Q: An arginine on one strand of this target, a PaaI family thioesterase from Eubacteriales, reaches out to the backbone of a minibinder's loop.

The target is: MDQNLCCLQEKFIKDLFVSEGLGAVIDEASYGYARCSMEIEPRHCNALGIPMGGTIFTLADFAFAVASNQKGRDVVTQASQITFLKSAKGKHLTAVAQQVKDGKRICFYEVKVTDELGTEVAFVTVNGYVVHDNGRGET

The starting binder is: GVKDVNLDPSKLRSNDSVYVGDFTMSVFLNKLEGYIRINIYQRGSRDPAPIGVSETKIKKSMSNKEIRKELKKAVKEAEKFIDKEQKKLEAQ

Folding the sequences together gives this model.
């Protein structure tokens, strides 16, 4: 197990809304990048069996949190905008968060959400606010 | 490898992800919905979608020992898939 991935999994397993509520895992993480994924189950869906927008948003927001809260940075969401592009056709959702801008106080991310068939389910933009940056002063 | 996947078949749901070379293996055990699912991702890809997916159905009547046996089998097959994909990358 990669040391960084193991540490991140231990940090975020206590986010029960994600780890138990979604059943999401961290597939990969590095500074400014994360992949997180989950299986779609009936509990994530409305009465018609369609994944709720809140499910999709929560997965994307988690991927952002993982990508941005690394190397001693504490980052919170200042604003998020989600566009729902297509309904998922598969059984598995994956989100990739990628840093677009790494500012001192403000950072900007994009998150893409697809199913395992390649369906483009959602696109999210996130403005993050850096609350603490204990690692940025280090070389 | 297989030893790094930390799943507990006594739980209704147990999920984990591990790095295997240039890939991630993500394993989902769900006894309520009756499956073991393994997704393979290429690390660093901007494409969220997995490059390989497998599903093994499990029955509610299976013991934890039987589930562990199916899990080990599924992970071993996923490692073979990863070995092939790793060789393709190295041949470039």
């Amino acid at each position: 197990m990669d040391q960084n991935l193991c540490c991140l999994q231990e940090k975020f397993i206590k986010d029960l809304f994600v780890s138990e509520g979604l059943g999401a895992v961290i597939d990969e993480a590095s500074y400014g990048y994360a992949r997180c994924s989950m299986e779609i189950e009936p509990r994530h869906c409305n009465a018609l069996g369609i994944p709720m927008g809140g499910t999709i948003f929560t997965l994307a927001d988690f991927a952002f949190a993982v990508a941005s809260n690394q190397k001693g940075r504490d980052v919170v969401t200042q604003a998020s905008q989600i566009t729902f592009l297509k309904s998922a056709k598969g059984k598995h959702l994956t989100a990739v968060a990628q840093q677009v801008k790494d500012g001192k106080r403000i950072c900007f991310y994009e998150v893409k959400v697809t199913d395992e068939l390649g369906t483009e389910v959602a696109f999210v933009t996130v403005n993050g606010y850096v609350v603490h940056d204990n690692g940025r002063g280090e070389t | 490898g297989v030893k790094d996947v930390n799943l507990d078949p006594s739980k209704l749901r147990s999920n984990d992800s591990v790095y295997v070379g240039d890939f991630t293996m993500s394993v989902f055990l769900n006894k309520l919905e009756g499956y073991i699912r393994i997704n393979i991702y290429q690390r660093g890809s901007r494409d969220p979608a997995p490059i390989g997916v497998s599903e093994t159905k499990i029955k509610k009547s299976m013991s934890n020992k039987e589930i562990r046996k199916e899990l080990k089998k599924a992970v071993k097959e996923a490692e073979k898939f990863i070995d092939k994909e790793q060789k393709k990358l190295e041949a470039q």

How do they meet?

A: That arginine, target Arg35, hydrogen-bonds to the backbone of binder Ser45, Asp47 and Pro48. The binder's strands lie across target Val25, Asp27, Glu39 and His92. All structures and outcomes here are computed, and none is measured. Each mutant is compared with its parent, the best design so far.

Q: Does changing binder Arg37 to Asn and Tyr41 to Ser give better affinity than the parent has?

A: No, predicted affinity is far poorer. Asn37 trades a salt bridge with target Glu39 for a hydrogen bond. Ser41 still touches target Arg35 but loses the tyrosine's packing against Asp27 and Thr94 and its hydrogen bonds to His92 and Thr94. Either edit could be responsible.

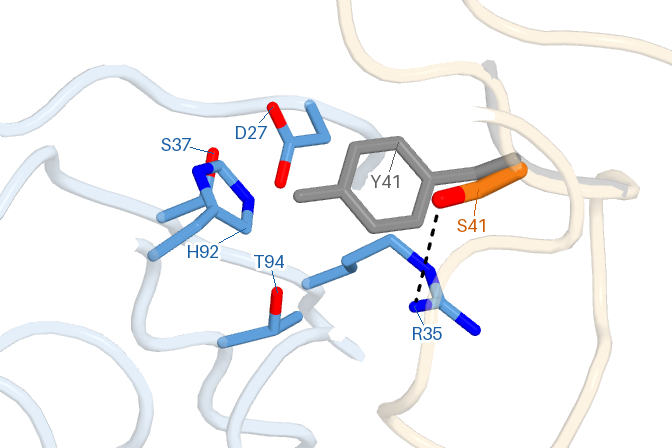
Binder Tyr41 to Ser, with the old side chain gray, the new one orange, and target Asp27, Arg35, His92 and Thr94 blue. Dashes in these pictures mark polar contacts in a single prediction; some don't hold up in repeat predictions, and the text doesn't count them.

Q: Is the Thr24 to Asn mutant a weaker or stronger partner?

A: Much weaker, the prediction suggests. Thr24 rests against target Asp27 and hydrogen-bonds to its backbone, whereas the mutant has no reliable placement. Threonine's short, branched shape may suit this strand position.

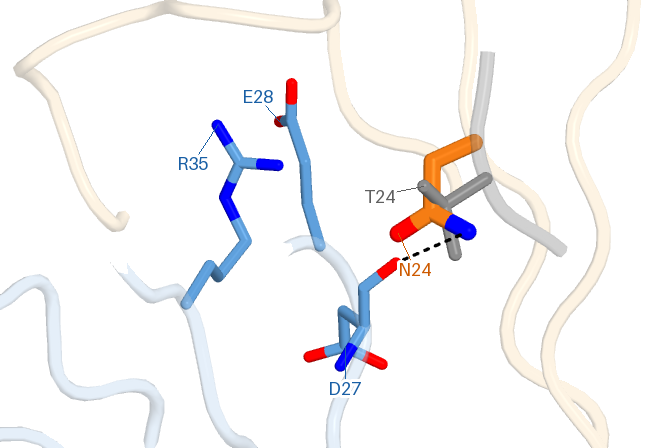
Binder Thr24 to Asn, beside target Asp27, Glu28 and Arg35.

Q: Would Gly44 to Ser with Ser45 to Trp improve, impair or maintain binding?

A: The pair is expected to impair it severely. In the parent, their backbone hydrogen-bonds to target Glu28, Tyr33 and Arg35; the mutant's docking is uncertain. The turn may need glycine's flexibility, or lack room for tryptophan.

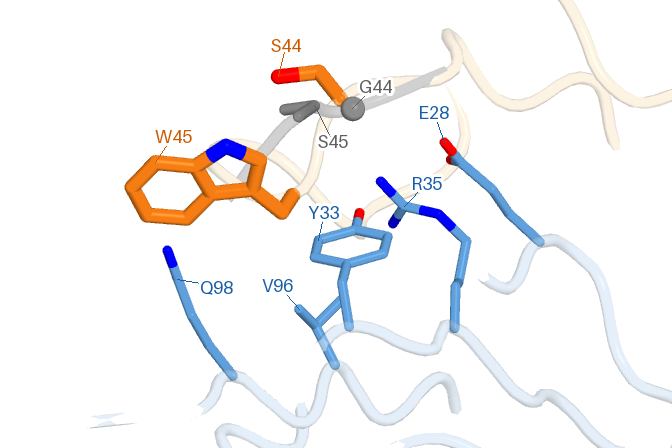
Binder Gly44 to Ser and Ser45 to Trp, overlaid on the parent's pose near target Glu28, Tyr33 and Arg35.

Q: Does Gln42 to His raise affinity?

A: No, computed affinity is poorer. Gln42 only grazes target Glu28 and Arg35. His42 gains a backbone hydrogen bond to that arginine, and binder Asn15 now meets target Val25, so the contacts do not explain the decline.

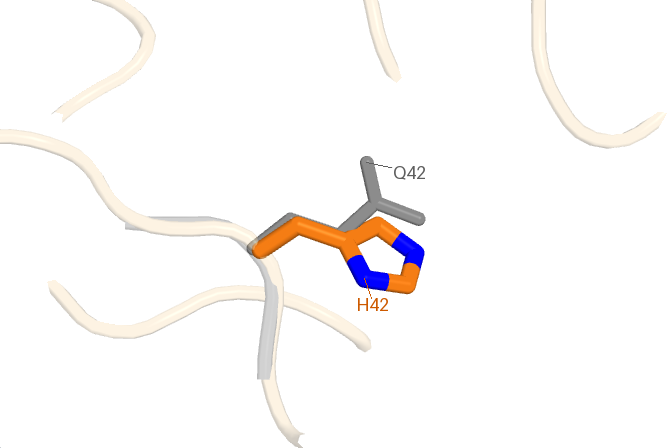
Binder Gln42 to His, with no target residue near enough to draw.

Q: Is the binder weaker or stronger with Pro48 to Phe?

A: It is modelled as far weaker. Pro48 nestles among target Thr94, Val96, Lys112 and Thr114 while its backbone bonds to Arg35. No convincing complex emerges with phenylalanine, which may be too large and cannot restrain the loop as proline does.

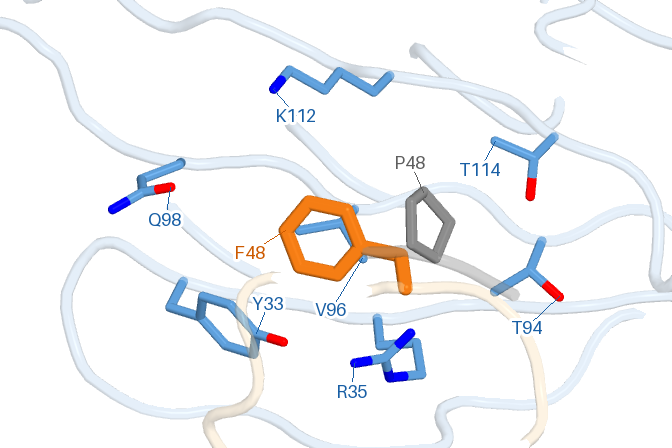
Binder Pro48 to Phe, overlaid on the parent's pose near target Arg35, Thr94, Val96, Lys112 and Thr114.

Q: What is the estimate for Gln42 to Asp?

A: It is predicted to impair binding greatly. Glutamine's contact is marginal, yet with aspartate the binder has no dependable position. Repulsion from target Glu28 is possible, but histidine also does worse here, so glutamine may help shape the strand leading into the loop.

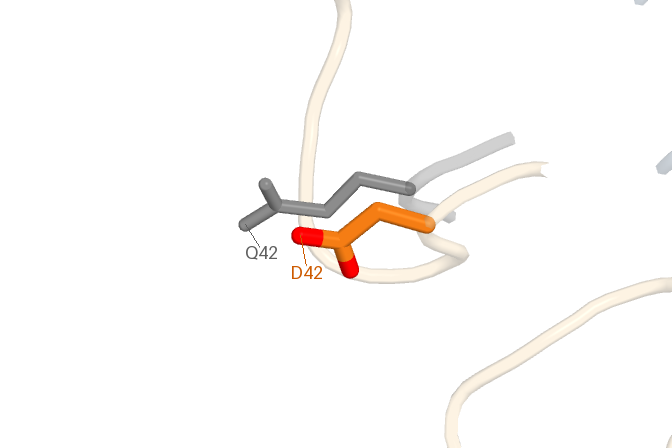
Binder Gln42 to Asp, with no target residue within drawing range.

Q: Does Arg46 to Phe give better affinity?

A: No, modelled affinity is much poorer. Arg46 merely brushes target Val96, Gln98 and Lys112, yet the mutant cannot be placed with confidence. Such light contacts leave the loss unexplained.

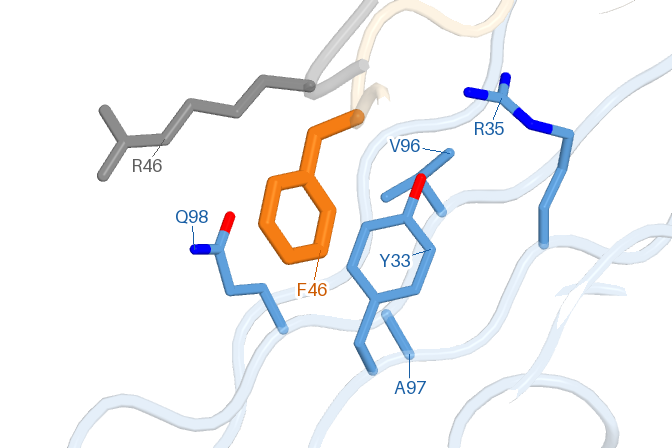
Binder Arg46 to Phe, overlaid on the parent's pose near target Tyr33, Val96 and Gln98.

Q: Is the Asn15 to His mutant a weaker or stronger partner?

A: Stronger, by prediction, and it becomes the parent. Asn15 hydrogen-bonds to the backbone of target Gly23; His15 instead lies against target Val25, whose nonpolar side chain a ring probably covers better. Binder Ser17 shifts its hydrogen bond to the backbone of target Asp27, while binder Thr24 loses its own there. Binder Arg37 gains contact with target His92.

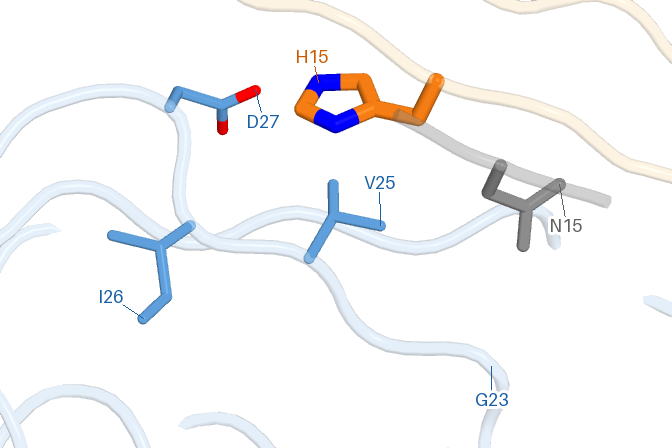
Binder Asn15 to His, beside target Gly23, Val25 and Asp27.

Q: Would Ala49 to Pro improve, impair or maintain binding?

A: The expected result is a severe impairment. Ala49's backbone hydrogen-bonds to target Thr114, and the mutant finds no clear binding arrangement. Proline lacks a backbone amide hydrogen, so it may break that bond or distort the loop.

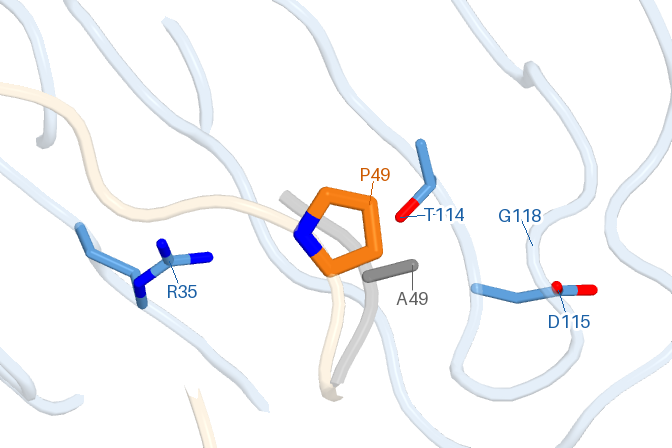
Binder Ala49 to Pro, overlaid on the parent's pose near target Thr114, Asp115 and Gly118.

Q: Does Glu33 to Lys improve on the parent's affinity?

A: No, predicted affinity falls steeply. Binder Glu33 has no consistent target contact, and the mutant's placement is unresolved, so the contacts offer no reason.

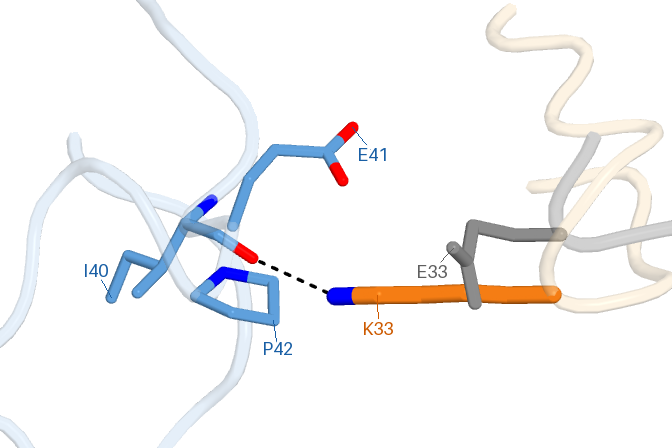
Binder Glu33 to Lys, near target Ile40, Glu41 and Pro42.

Q: Is Ser17 to Pro together with Glu33 to Lys weaker or stronger?

A: Far weaker, as computed. Lys33 reaches the backbone of target Ile40, and Pro17 touches target Leu5 and Asp27, but serine's hydrogen bond to the Asp27 backbone is gone. Binder Tyr19 also lets go of target Asp2, Glu28 and Ala29. Proline may disturb the first strand, though the lysine alone already fares badly.

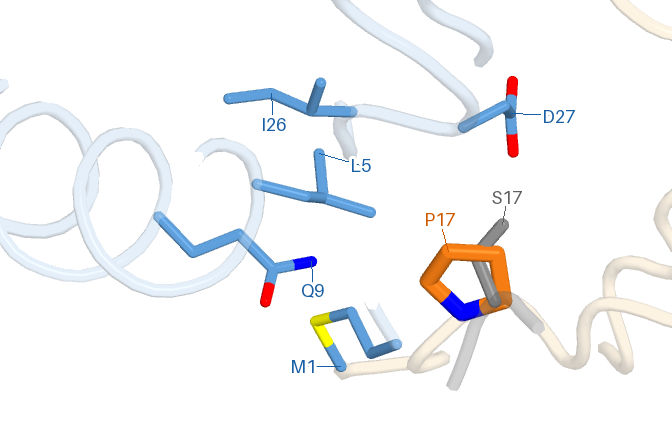
Binder Ser17 to Pro, beside target Leu5, Ile26 and Asp27.

Q: How should Arg46 to Thr affect binding?

A: It is predicted to impair it heavily. Thr46 sits more firmly against target Gln98 than arginine does, but binder Tyr41 loses contact with target Asp27, and binder Pro48 with target Ala95. Since phenylalanine also does poorly, arginine may support the loop's shape.

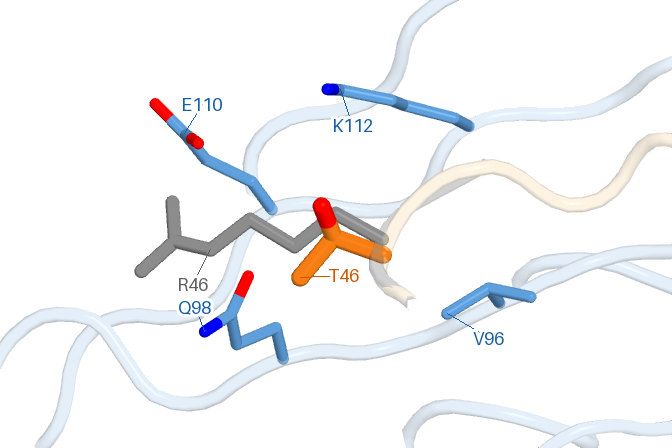
Binder Arg46 to Thr, near target Val96, Gln98, Glu110 and Lys112.

Q: Does binder Arg43 to Met give better affinity?

A: No, computed affinity is far poorer. The arginine lies against target Glu28, and with methionine no trustworthy complex forms. A positive charge probably suits this acidic neighbourhood better than a nonpolar chain.

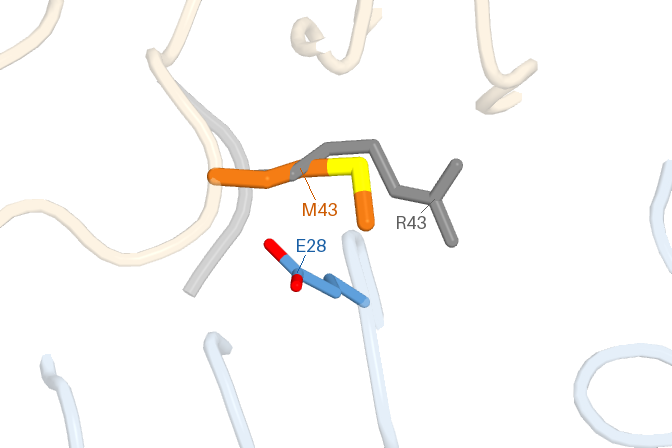
Binder Arg43 to Met, overlaid on the parent's pose beside target Glu28.

Q: Is the Tyr35 to Lys mutant weaker or stronger?

A: Much weaker, in the prediction. Tyr35 covers target Glu39 and hydrogen-bonds to it. Lys35 does neither and sits near target Lys91, which likely repels it. Farther away, binder Ser17, Tyr19 and Pro48 also lose hydrogen bonds.

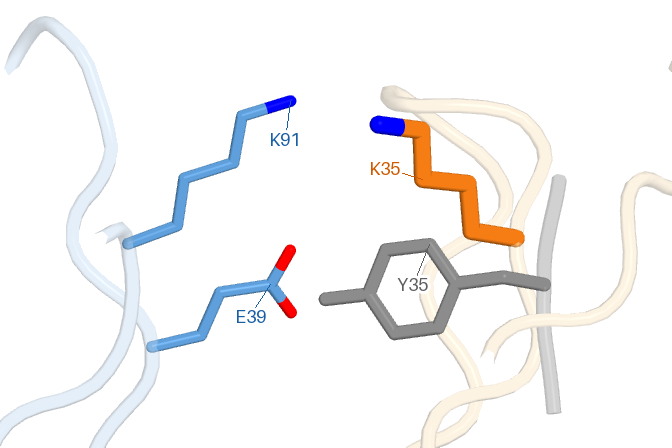
Binder Tyr35 to Lys, beside target Glu39 and Lys91.

Q: Would Ser17 to Lys with Asn30 to Lys improve, impair or maintain binding?

A: They are expected to impair it greatly. Where the parent has hydrogen bonds, Lys17 and Lys30 form salt bridges with target Asp27 and Glu39, respectively. But binder His15 leaves target Val25, and binder Tyr19 leaves target Asp2. The long side chains may pair their charges at the expense of the surrounding fit.

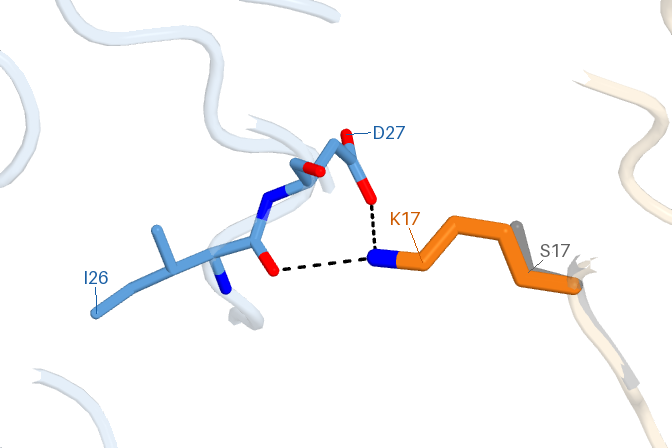
Binder Ser17 to Lys near target Ile26 and Asp27, with the parent overlaid on the mutant's pose.

Q: Does His15 to Met with Ala49 to Lys raise affinity?

A: No, modelled affinity is poorer. Met15 keeps contact with target Val25 and adds Gly23. Lys49 lies along target Glu116, Leu117 and Gly118 but gives up the backbone hydrogen bond to Thr114. That loss may matter, though the edits cannot be separated.

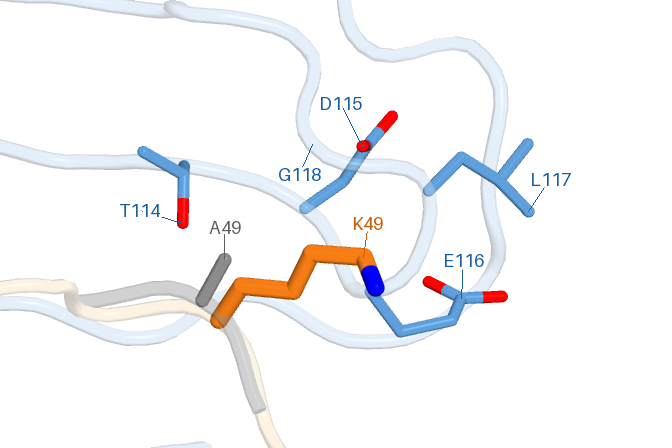
Binder Ala49 to Lys, near target Thr114, Glu116, Leu117 and Gly118.

Q: Is Glu33 to Lys with Arg37 to Trp a weaker or stronger partner?

A: It is predicted to be stronger, and both edits are kept. Arg37 touches target His92 and forms a salt bridge with Glu116; Trp37 spreads over both and target Lys91. Lys33 gains a hydrogen bond to the backbone of target Ile40, and binder Tyr35 replaces binder Asn39 in bonding to target His92. Since Lys33 alone does badly, tryptophan makes the difference in this pair, perhaps by covering more surface. Its effect without Lys33 is unknown.

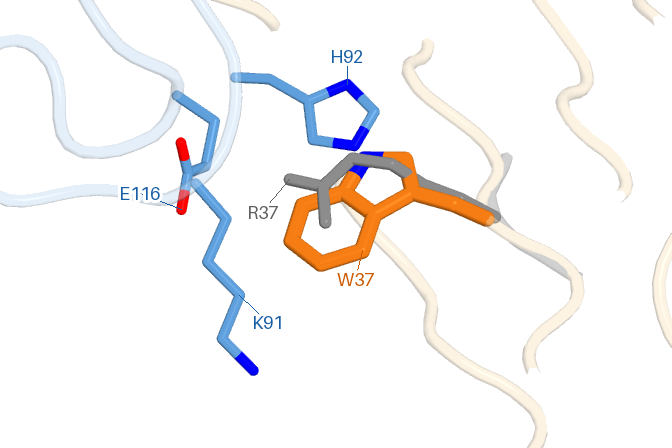
Binder Arg37 to Trp, beside target Lys91, His92 and Glu116.

Q: Which design is best overall?

A: The one carrying Asn15 to His, Glu33 to Lys and Arg37 to Trp. Its predicted binding is far better than the starting binder's, and its interface is modelled with confidence.

Its sequence is: GVKDVNLDPSKLRSHDSVYVGDFTMSVFLNKLKGYIWINIYQRGSRDPAPIGVSETKIKKSMSNKEIRKELKKAVKEAEKFIDKEQKKLEAQ

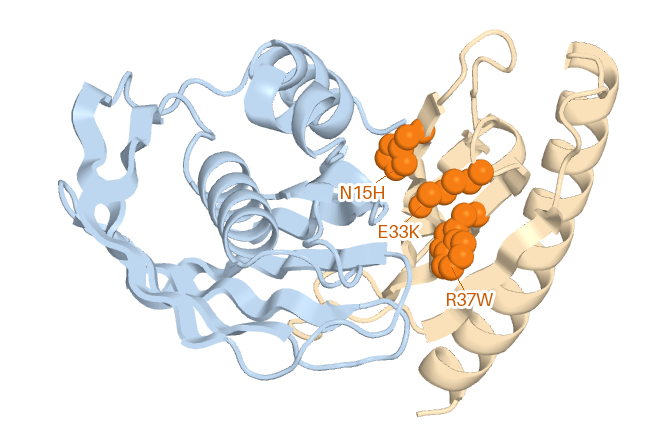
The whole final complex, with the target pale blue, the binder pale orange, and side chains that differ from the start as orange spheres.

Q: What does this target want from a binder?

A: The predictions favor rings along the binder's strands: His15 and Phe28 over target Val25, Tyr19 against target Asp2 and Glu28, Tyr35 on target Glu39, and Tyr41 on target Arg35 and Thr94. Trp37, accompanied by Lys33, covers target Lys91, His92 and Glu116. Around target Asp27, they favor the binder's small hydroxyl residues, Ser17, Thr24 and Ser26.

They also favor leaving binder Gln42 through Ala49 intact, with Arg43 beside target Glu28, compact Pro48 against the target's strands, and backbone hydrogen bonds to target Arg35 and Thr114. They argue against bulky aromatics in that loop, proline where the binder's strand or loop makes hydrogen bonds, and lysine at binder position 35. Even lightly contacting residues can be costly to replace, and new salt bridges do not guarantee better predicted binding.